# Reading an antibody interface on a DUF1840 protein

This antibody Fv covers a mostly helical surface on a DUF1840 domain-containing protein from Pseudomonadota. Charged and polar side chains surround small nonpolar patches there, with loops at the edges.

Target sequence: MLITFRCKAYANITMFGDVGLQMLKLMGHSETVPGAILANDVPQALEQLKAAVEVEKRKAANAEPENDSDEDAEPAISVNHRALPLIELLSAAVKEKCDVMWEST

Starting Fv: VH: QVQLVQSGAEVKKPGASVKVSCKASGYTFTDSIMNWVRQAPGQGLEWMGDIILGEGLPQYDKKFQGRVTMTRDTSISTAYMELSRLRSDDTAVYYCARPIGYYYDFFGEIVWGQGTTVTVSS VL: DIQMTQSPSFLSASVGDRVTITCRASQGISFMLAWYQQKPEKAPKRLIYAASFLDSGVPSRFSGSGSGTEFTLTISSLQPEDFATYYCQQYSDSTWTFGQGTKLEIK

Backbone model:
Amino acid sequence: MLITFRCKAYANITMFGDVGLQMLKLMGHSETVPGAILANDVPQALEQLKAAVEVEKRKAANAEPENDSDEDAEPAISVNHRALPLIELLSAAVKEKCDVMWEST
Amino acid sequence: QVQLVQSGAEVKKPGASVKVSCKASGYTFTDSIMNWVRQAPGQGLEWMGDIILGEGLPQYDKKFQGRVTMTRDTSISTAYMELSRLRSDDTAVYYCARPIGYYYDFFGEIVWGQGTTVTVSS
Amino acid sequence: DIQMTQSPSFLSASVGDRVTITCRASQGISFMLAWYQQKPEKAPKRLIYAASFLDSGVPSRFSGSGSGTEFTLTISSLQPEDFATYYCQQYSDSTWTFGQGTKLEIK
């Protein structure tokens, strides 16, 4: 299953279903597909996702004795990399004050 | 209603340390971030760093790295900021501030403590 | 390191005036900017987040605009209770940076 996020202000972002559900959870939303976040609520979702990414960054930094390279742990810590496109979409939606929607594809 | 209540005013000599507490009430303590901001007399606001309260994971502004330690005790819903090797230019009001947001459906709102005056003088 | 520069540093205006305060970031911060009001001997109070969204309970005479590197706070009709110091604050990089402040004095 794939999940596609969209809004008027940005290109669609498609991700594997399990990754998409994880993103919904990190945004503070129920893992319901399809779904939407109204424009007035998008700033909160964006800040929650960014905060969750920051937590993961600090966990990695504080747990690392030697394996702190970002390139050698990409699959294991790729939550940060997987969230970046969605952060950009949500940022654009905040700027243009538009709704964000998602559905299975 | 969320409140942040800080410890009382402190007078310290140069070279000493100060530890300011910030107790949260009316709110679940974990899964949020506590920020520390200071303001010298007649001057602007200066961010010192923050701590992820659930994990106890701090970050510090470069200016304070090596002198500041931010901790928390989740059992009493209290965050701490300790500043060591005090100088007279550390005289300021020290604030804690946190977003309500993240895990409580009140995203975007910021709550500030009342401030703690720290005076460093010979 | 992101630097935030406000202008003007001091502003004097009369009740009923429209006032505008500007804030510039040393690099792009998208819309990740907040505006604060601080009255003497009190903690700062956030008025606006995400460049243009009003906090709950903030009067509608306050508004914000801008993105990228240039932002404005506007008070459409100045009231006596609006005399205070105003700060912009960026939060785009998981840290906070405040502008130096703008002191608004009411004639």

All structures and outcomes here are computed rather than measured, with effects on binding predicted by scoring modelled interfaces. Binder residues are marked VH or VL and numbered sequentially along each chain. Each mutant is made from the running best, initially the starting Fv, and compared with it.

## 1. VL M32D

VL M32D scores above the starting design and is carried forward. The CDR-L1 methionine rests against target K50, whereas aspartate forms a salt bridge with it. That pairing seems to outweigh the cost of placing a negative charge near target E47.

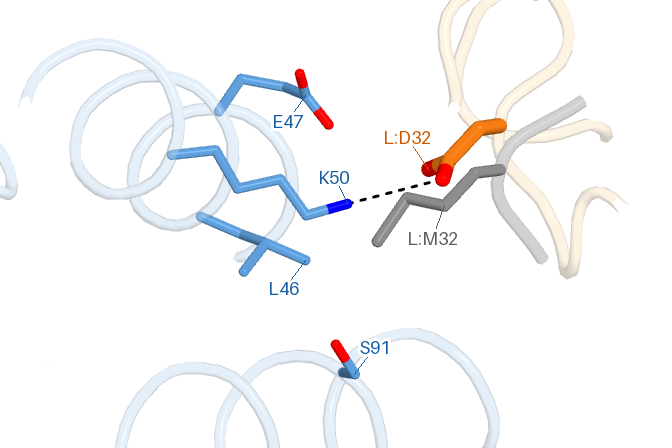
VL M32D, with the old side chain in gray, the new one in orange and target L46, E47, K50 and S91 in blue. Throughout, dashed lines are the polar contacts of just the one model drawn; a bond that most other predictions lack is treated as absent in the text.

## 2. VL F31Y and F53V

With VL F31Y and F53V, the Fv is far less likely to bind, by the model, and both edits are dropped. In CDR-L1, F31 nestles against target L46, S91, V94 and K95, while the more polar tyrosine only grazes K95. In CDR-L2, F53 covers target N40, P43, V94 and K97, but valine reaches only P43. The pose shifts too, and either loss of packing could be responsible.

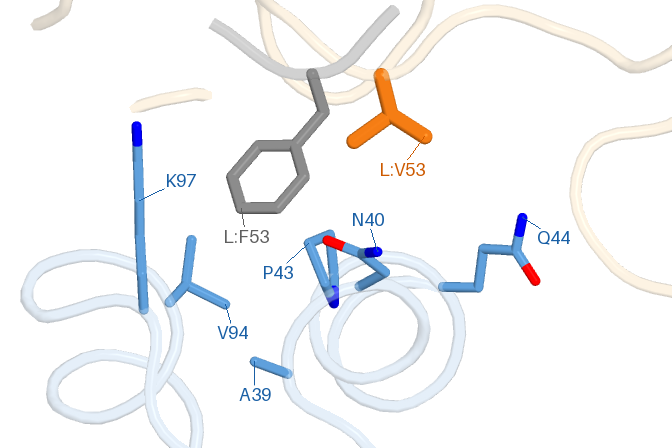
VL F53V beside target N40, P43, V94 and K97.

## 3. VH L57Q and VL S94H

Combining VH L57Q with VL S94H scores below the running best, which stands. The CDR-H2 leucine lies along target R58, K59 and N62. Glutamine keeps the backbone hydrogen bond to R58 and adds a bond to N62, but loses the packing on R58 and K59, perhaps a poor trade. In CDR-L3, histidine touches target E54 as serine does.

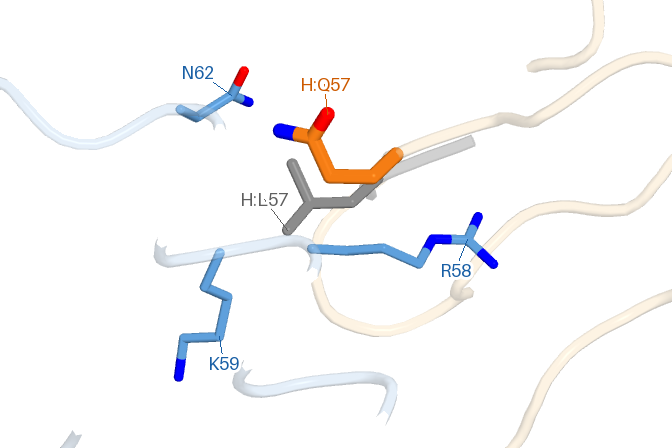
VH L57Q with target R58, K59 and N62.

## 4. VH F107Y

VH F107Y scores about level with the running best and is not kept. The added hydroxyl leaves this CDR-H3 ring in looser contact with target Q44, apparently at little cost.

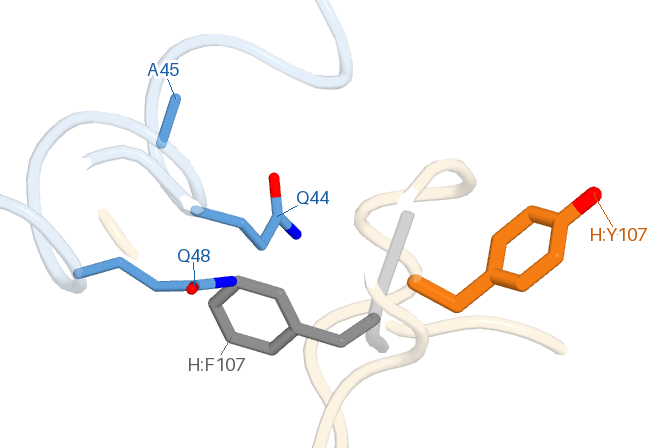
VH F107Y near target Q44, A45 and Q48.

## 5. VH I51D and F107Y

Together, VH I51D and F107Y make binding more likely, by the model, and both join the running best. In CDR-H2, isoleucine brushes target R58 and aspartate has no lasting contact, while the tyrosine again skims target Q44. Since F107Y alone is neutral, I51D seems to matter, alone or in combination, but the contacts do not show why.

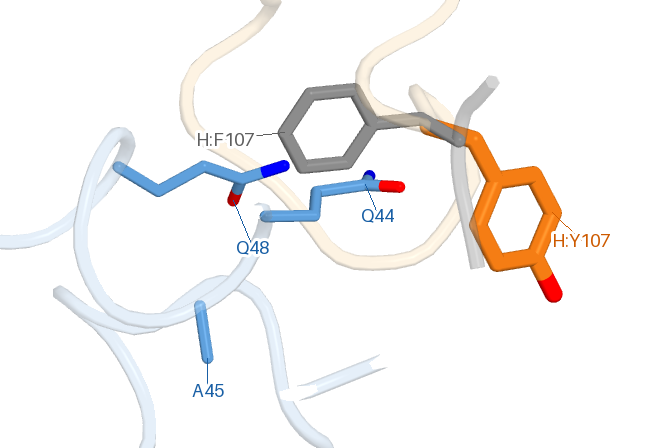
VH F107Y alongside target Q44, A45 and Q48.

## 6. VH G108S and VL S52D

The mutant carrying VH G108S and VL S52D scores below the running best and is set aside. In CDR-H3, replacing glycine removes a backbone hydrogen bond to target Q44. In CDR-L2, aspartate turns a hydrogen bond with target K97 into a salt bridge. The lost backbone bond may outweigh the new charge pair, though neither edit is tested alone.

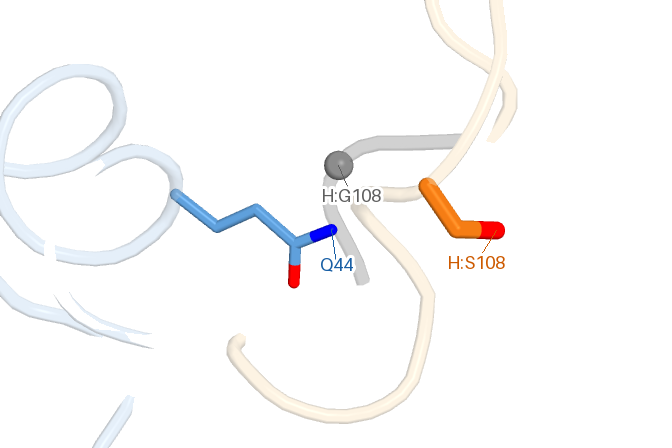
VH G108S next to target Q44.

## 7. VH I100V and G101Y

VH I100V with G101Y leaves the score about unchanged, so neither stays. The shorter valine loses isoleucine's packing on target E47 and Q48, and tyrosine takes it over. CDR-H3 gives up backbone hydrogen bonds to target Q44 and Q48, while VH F106 gains contact with target G28, Q44 and A45. These changes plausibly cancel.

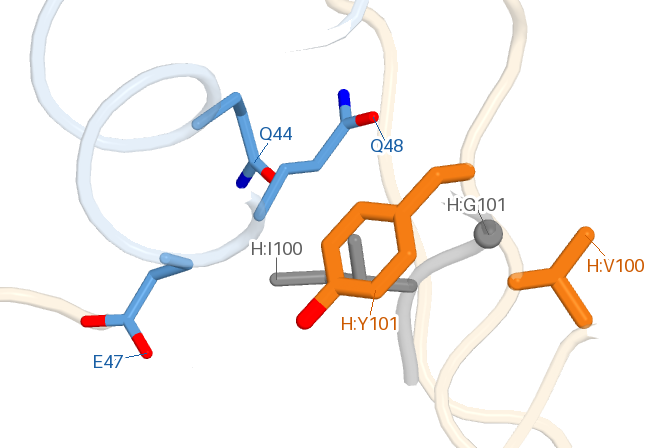
VH I100V and G101Y with target Q44, E47 and Q48.

## 8. VH Y104W and VL F53P

VH Y104W plus VL F53P scores far below the running best and is discarded. The CDR-H3 tyrosine sits against target G28 and H29, bonding backbone to backbone with G28. In the mutant's shifted pose, tryptophan meets target A51 instead. Proline retains none of the contacts of VL F53, so two separate parts of the interface are disturbed.

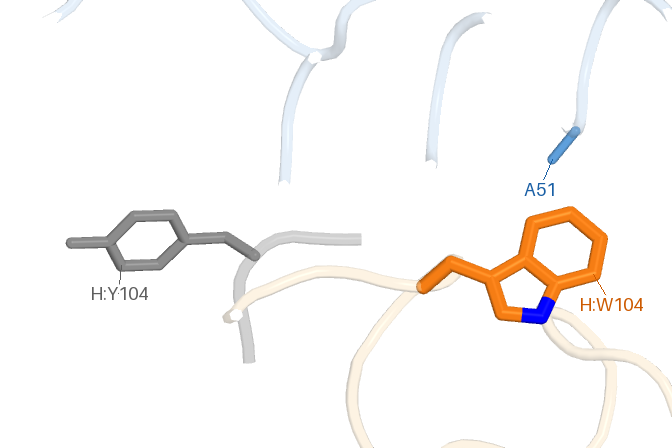
VH Y104W near target A51, with the old binder overlaid on the new pose.

## 9. VH I33F and Y104R

By the model, VH I33F with Y104R is more likely to bind, and this mutant becomes the running best. In CDR-H1, isoleucine hardly reaches target A51, whereas phenylalanine spreads across A51, E54 and V55. Arginine loses tyrosine's backbone bond and only skims the target loop from G28 to S30. The ring's broader packing is a plausible source of the gain, but the edits are not separated.

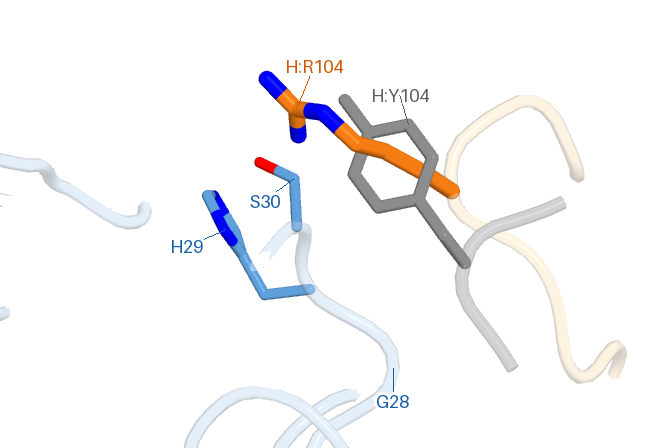
VH Y104R beside target G28, H29 and S30.

## 10. VH I52L and VL S30A

Pairing VH I52L with VL S30A scores far below the running best, and neither is retained. The CDR-H2 isoleucine touches target V55 and R58, but leucine, branched differently, keeps only V55. The CDR-L1 alanine loses serine's faint contact with target K95. Elsewhere, VH G101 loses its bond to target Q48 and VL F31 slips off K95. New contacts, including a salt bridge from VH E55 to target K59, apparently cannot compensate.

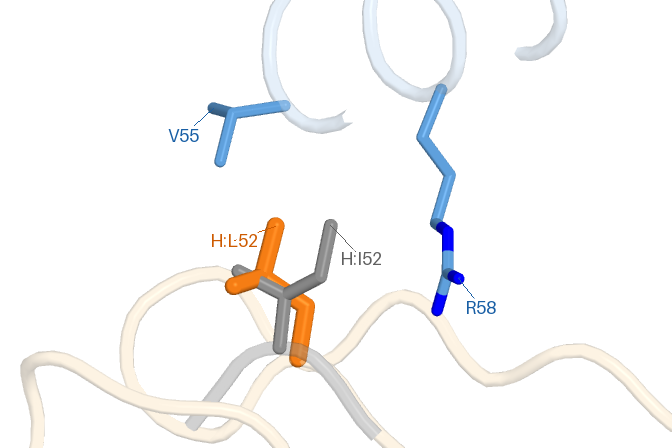
VH I52L with target V55 and R58.

## 11. VL F53L

VL F53L alone makes the Fv far less likely to bind, by the model, so phenylalanine stays. Leucine holds target P43 but loses N40, V94 and K97. VL Y49 and A50 also leave P43, and the bond from VH G101 to target Q48 disappears. Hydrophobicity seems insufficient here without the ring's broad, flat shape.

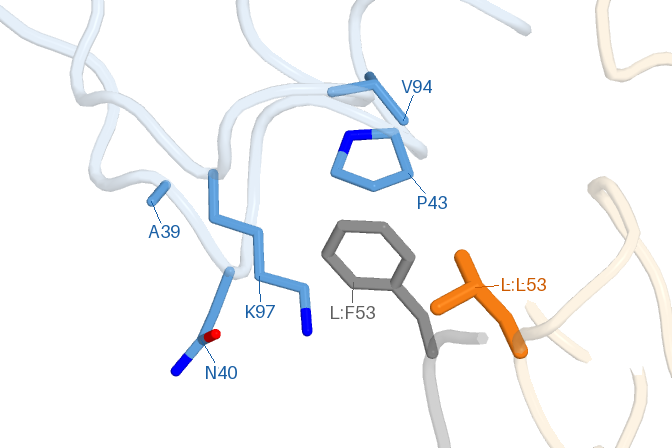
VL F53L among target N40, P43, V94 and K97.

## 12. VH F33I and E55D

With VH F33I and E55D, the score falls far below the running best, and both are dropped. Isoleucine just grazes target V55, where the ring covers A51, E54 and V55. The CDR-H2 aspartate forms a salt bridge with target K59, which glutamate simply leans on. The result fits a preference for the ring, although E55D may share the blame.

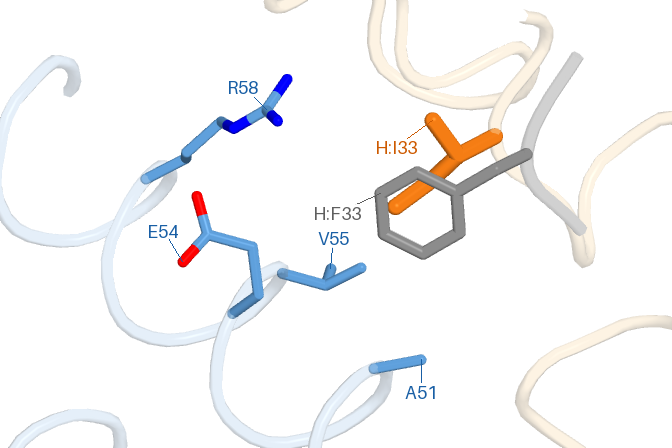
VH F33I facing target A51, E54, V55 and R58.

## 13. VH I100T

VH I100T scores below the running best and is not kept. Isoleucine lightly touches target E47 and Q48, and threonine makes no stable contact. Neighbouring VH G101 loses its backbone bond to Q48, suggesting an indirect effect on how CDR-H3 sits.

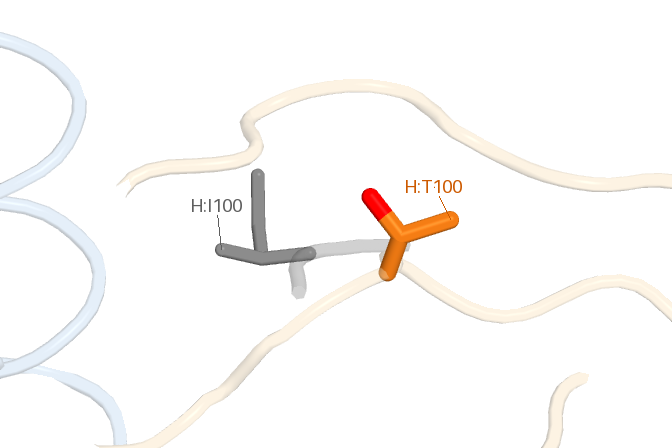
VH I100T, with the old binder overlaid on the new pose and no target residue close enough to draw.

## 14. VH F29V and Y102E

Binding is less likely, by the model, with VH F29V and Y102E, so the running best holds. Neither residue at VH 29 in CDR-H1 steadily touches the target, and the CDR-H3 glutamate loses tyrosine's slight contact with target Q48. VH E55 gains a salt bridge to target K59, but VH G101 loses its Q48 bond, possibly through altered loop shape.

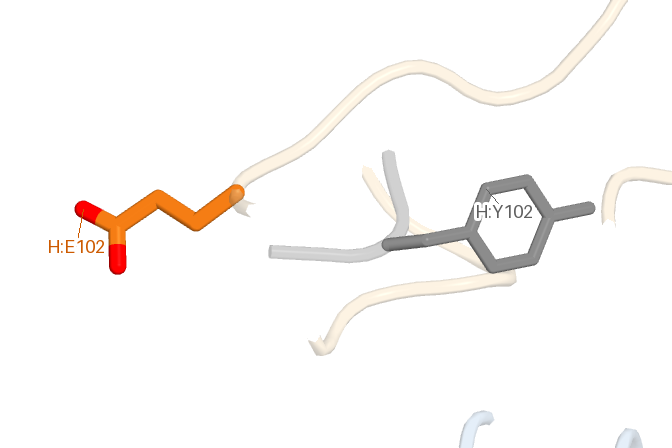
VH Y102E, with the old binder superimposed on the new pose and no target residue within drawing range.

## 15. VH R104W

VH R104W scores below the running best, and arginine remains. Tryptophan presses against target H29 and S30, which arginine only brushes. The added contact does not explain the decline.

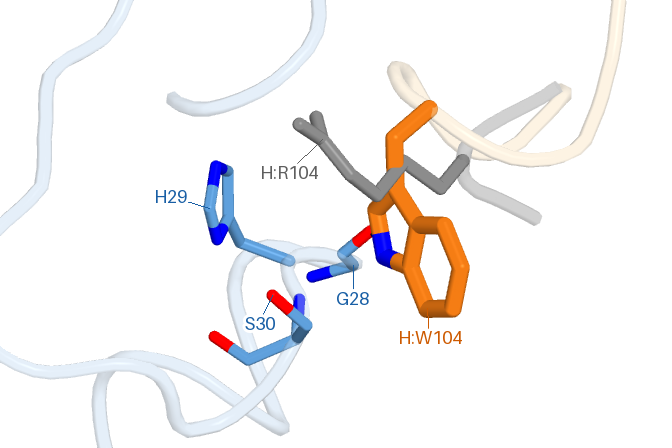
VH R104W by target G28, H29 and S30.

## 16. VH F33L and VL S52Y

VH F33L with VL S52Y is far less likely to bind, by the model, and is discarded. The edits replace the ring on target A51, E54 and V55 and the serine bonded to target K97. The mutant cannot be placed reliably on the target, so its contacts are unknown.

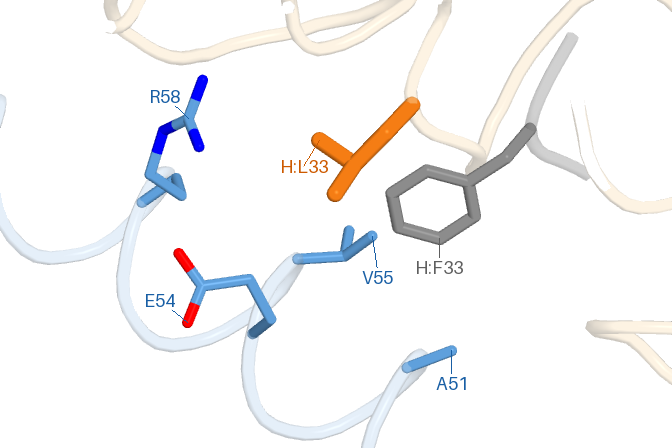
VH F33L with target A51, E54, V55 and R58.

## 17. VH I100F and VL S94G

VH I100F and VL S94G together roughly tie with the running best, which is retained. Phenylalanine settles against target Q44 and E47, where isoleucine only skims E47 and Q48. Glycine gives up serine's hydrogen bond and packing with target E54, perhaps offsetting that gain.

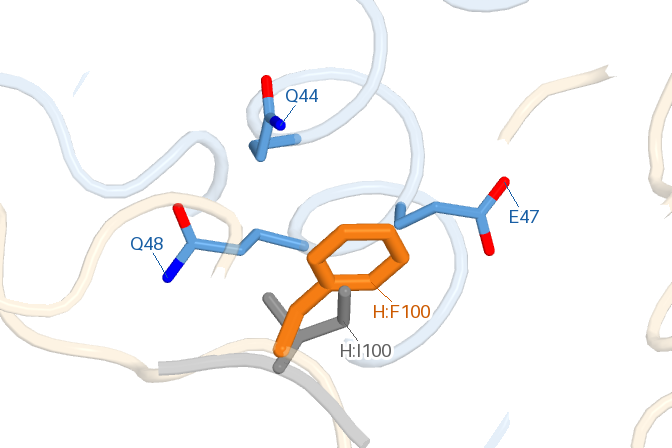
VH I100F near target Q44, E47 and Q48.

## What this target wants from a binder

The overall best is mutant 9, which scores far above the start and carries VL M32D with VH I33F, I51D, Y104R and F107Y.

Final Fv: VH: QVQLVQSGAEVKKPGASVKVSCKASGYTFTDSFMNWVRQAPGQGLEWMGDDILGEGLPQYDKKFQGRVTMTRDTSISTAYMELSRLRSDDTAVYYCARPIGYYRDFYGEIVWGQGTTVTVSS VL: DIQMTQSPSFLSASVGDRVTITCRASQGISFDLAWYQQKPEKAPKRLIYAASFLDSGVPSRFSGSGSGTEFTLTISSLQPEDFATYYCQQYSDSTWTFGQGTKLEIK

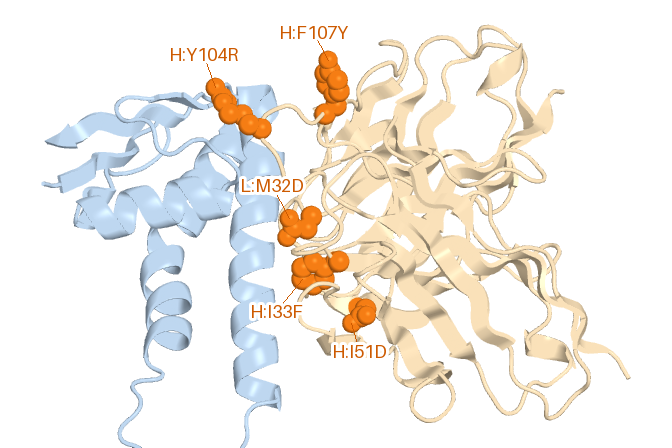
The final complex, with the target in pale blue, the binder in pale orange and side chains that differ from the start as orange spheres.

The predictions favor phenylalanine on the target's nonpolar patches. The clearest case is VL 53, over target P43 and V94. Paired edits suggest the same at VL 31, against target L46 and V94, and at VH 33, against target A51 and V55.

Around these rings, the predictions favor aspartate at VL 32, opposite target K50. The best model also surrounds target R58 with acidic VH D50 and aliphatic VH I52 and L57. Small residues supply hydrogen bonds: VH G101 and G108 to target Q48 and Q44, and VL S52 and S94 to target K97 and E54.

The predictions argue against replacing the rings with aliphatic side chains, giving up packing on target R58, or placing tryptophan at VH 104. An added salt bridge is no assurance of better predicted binding when packing or backbone bonds are lost along with it.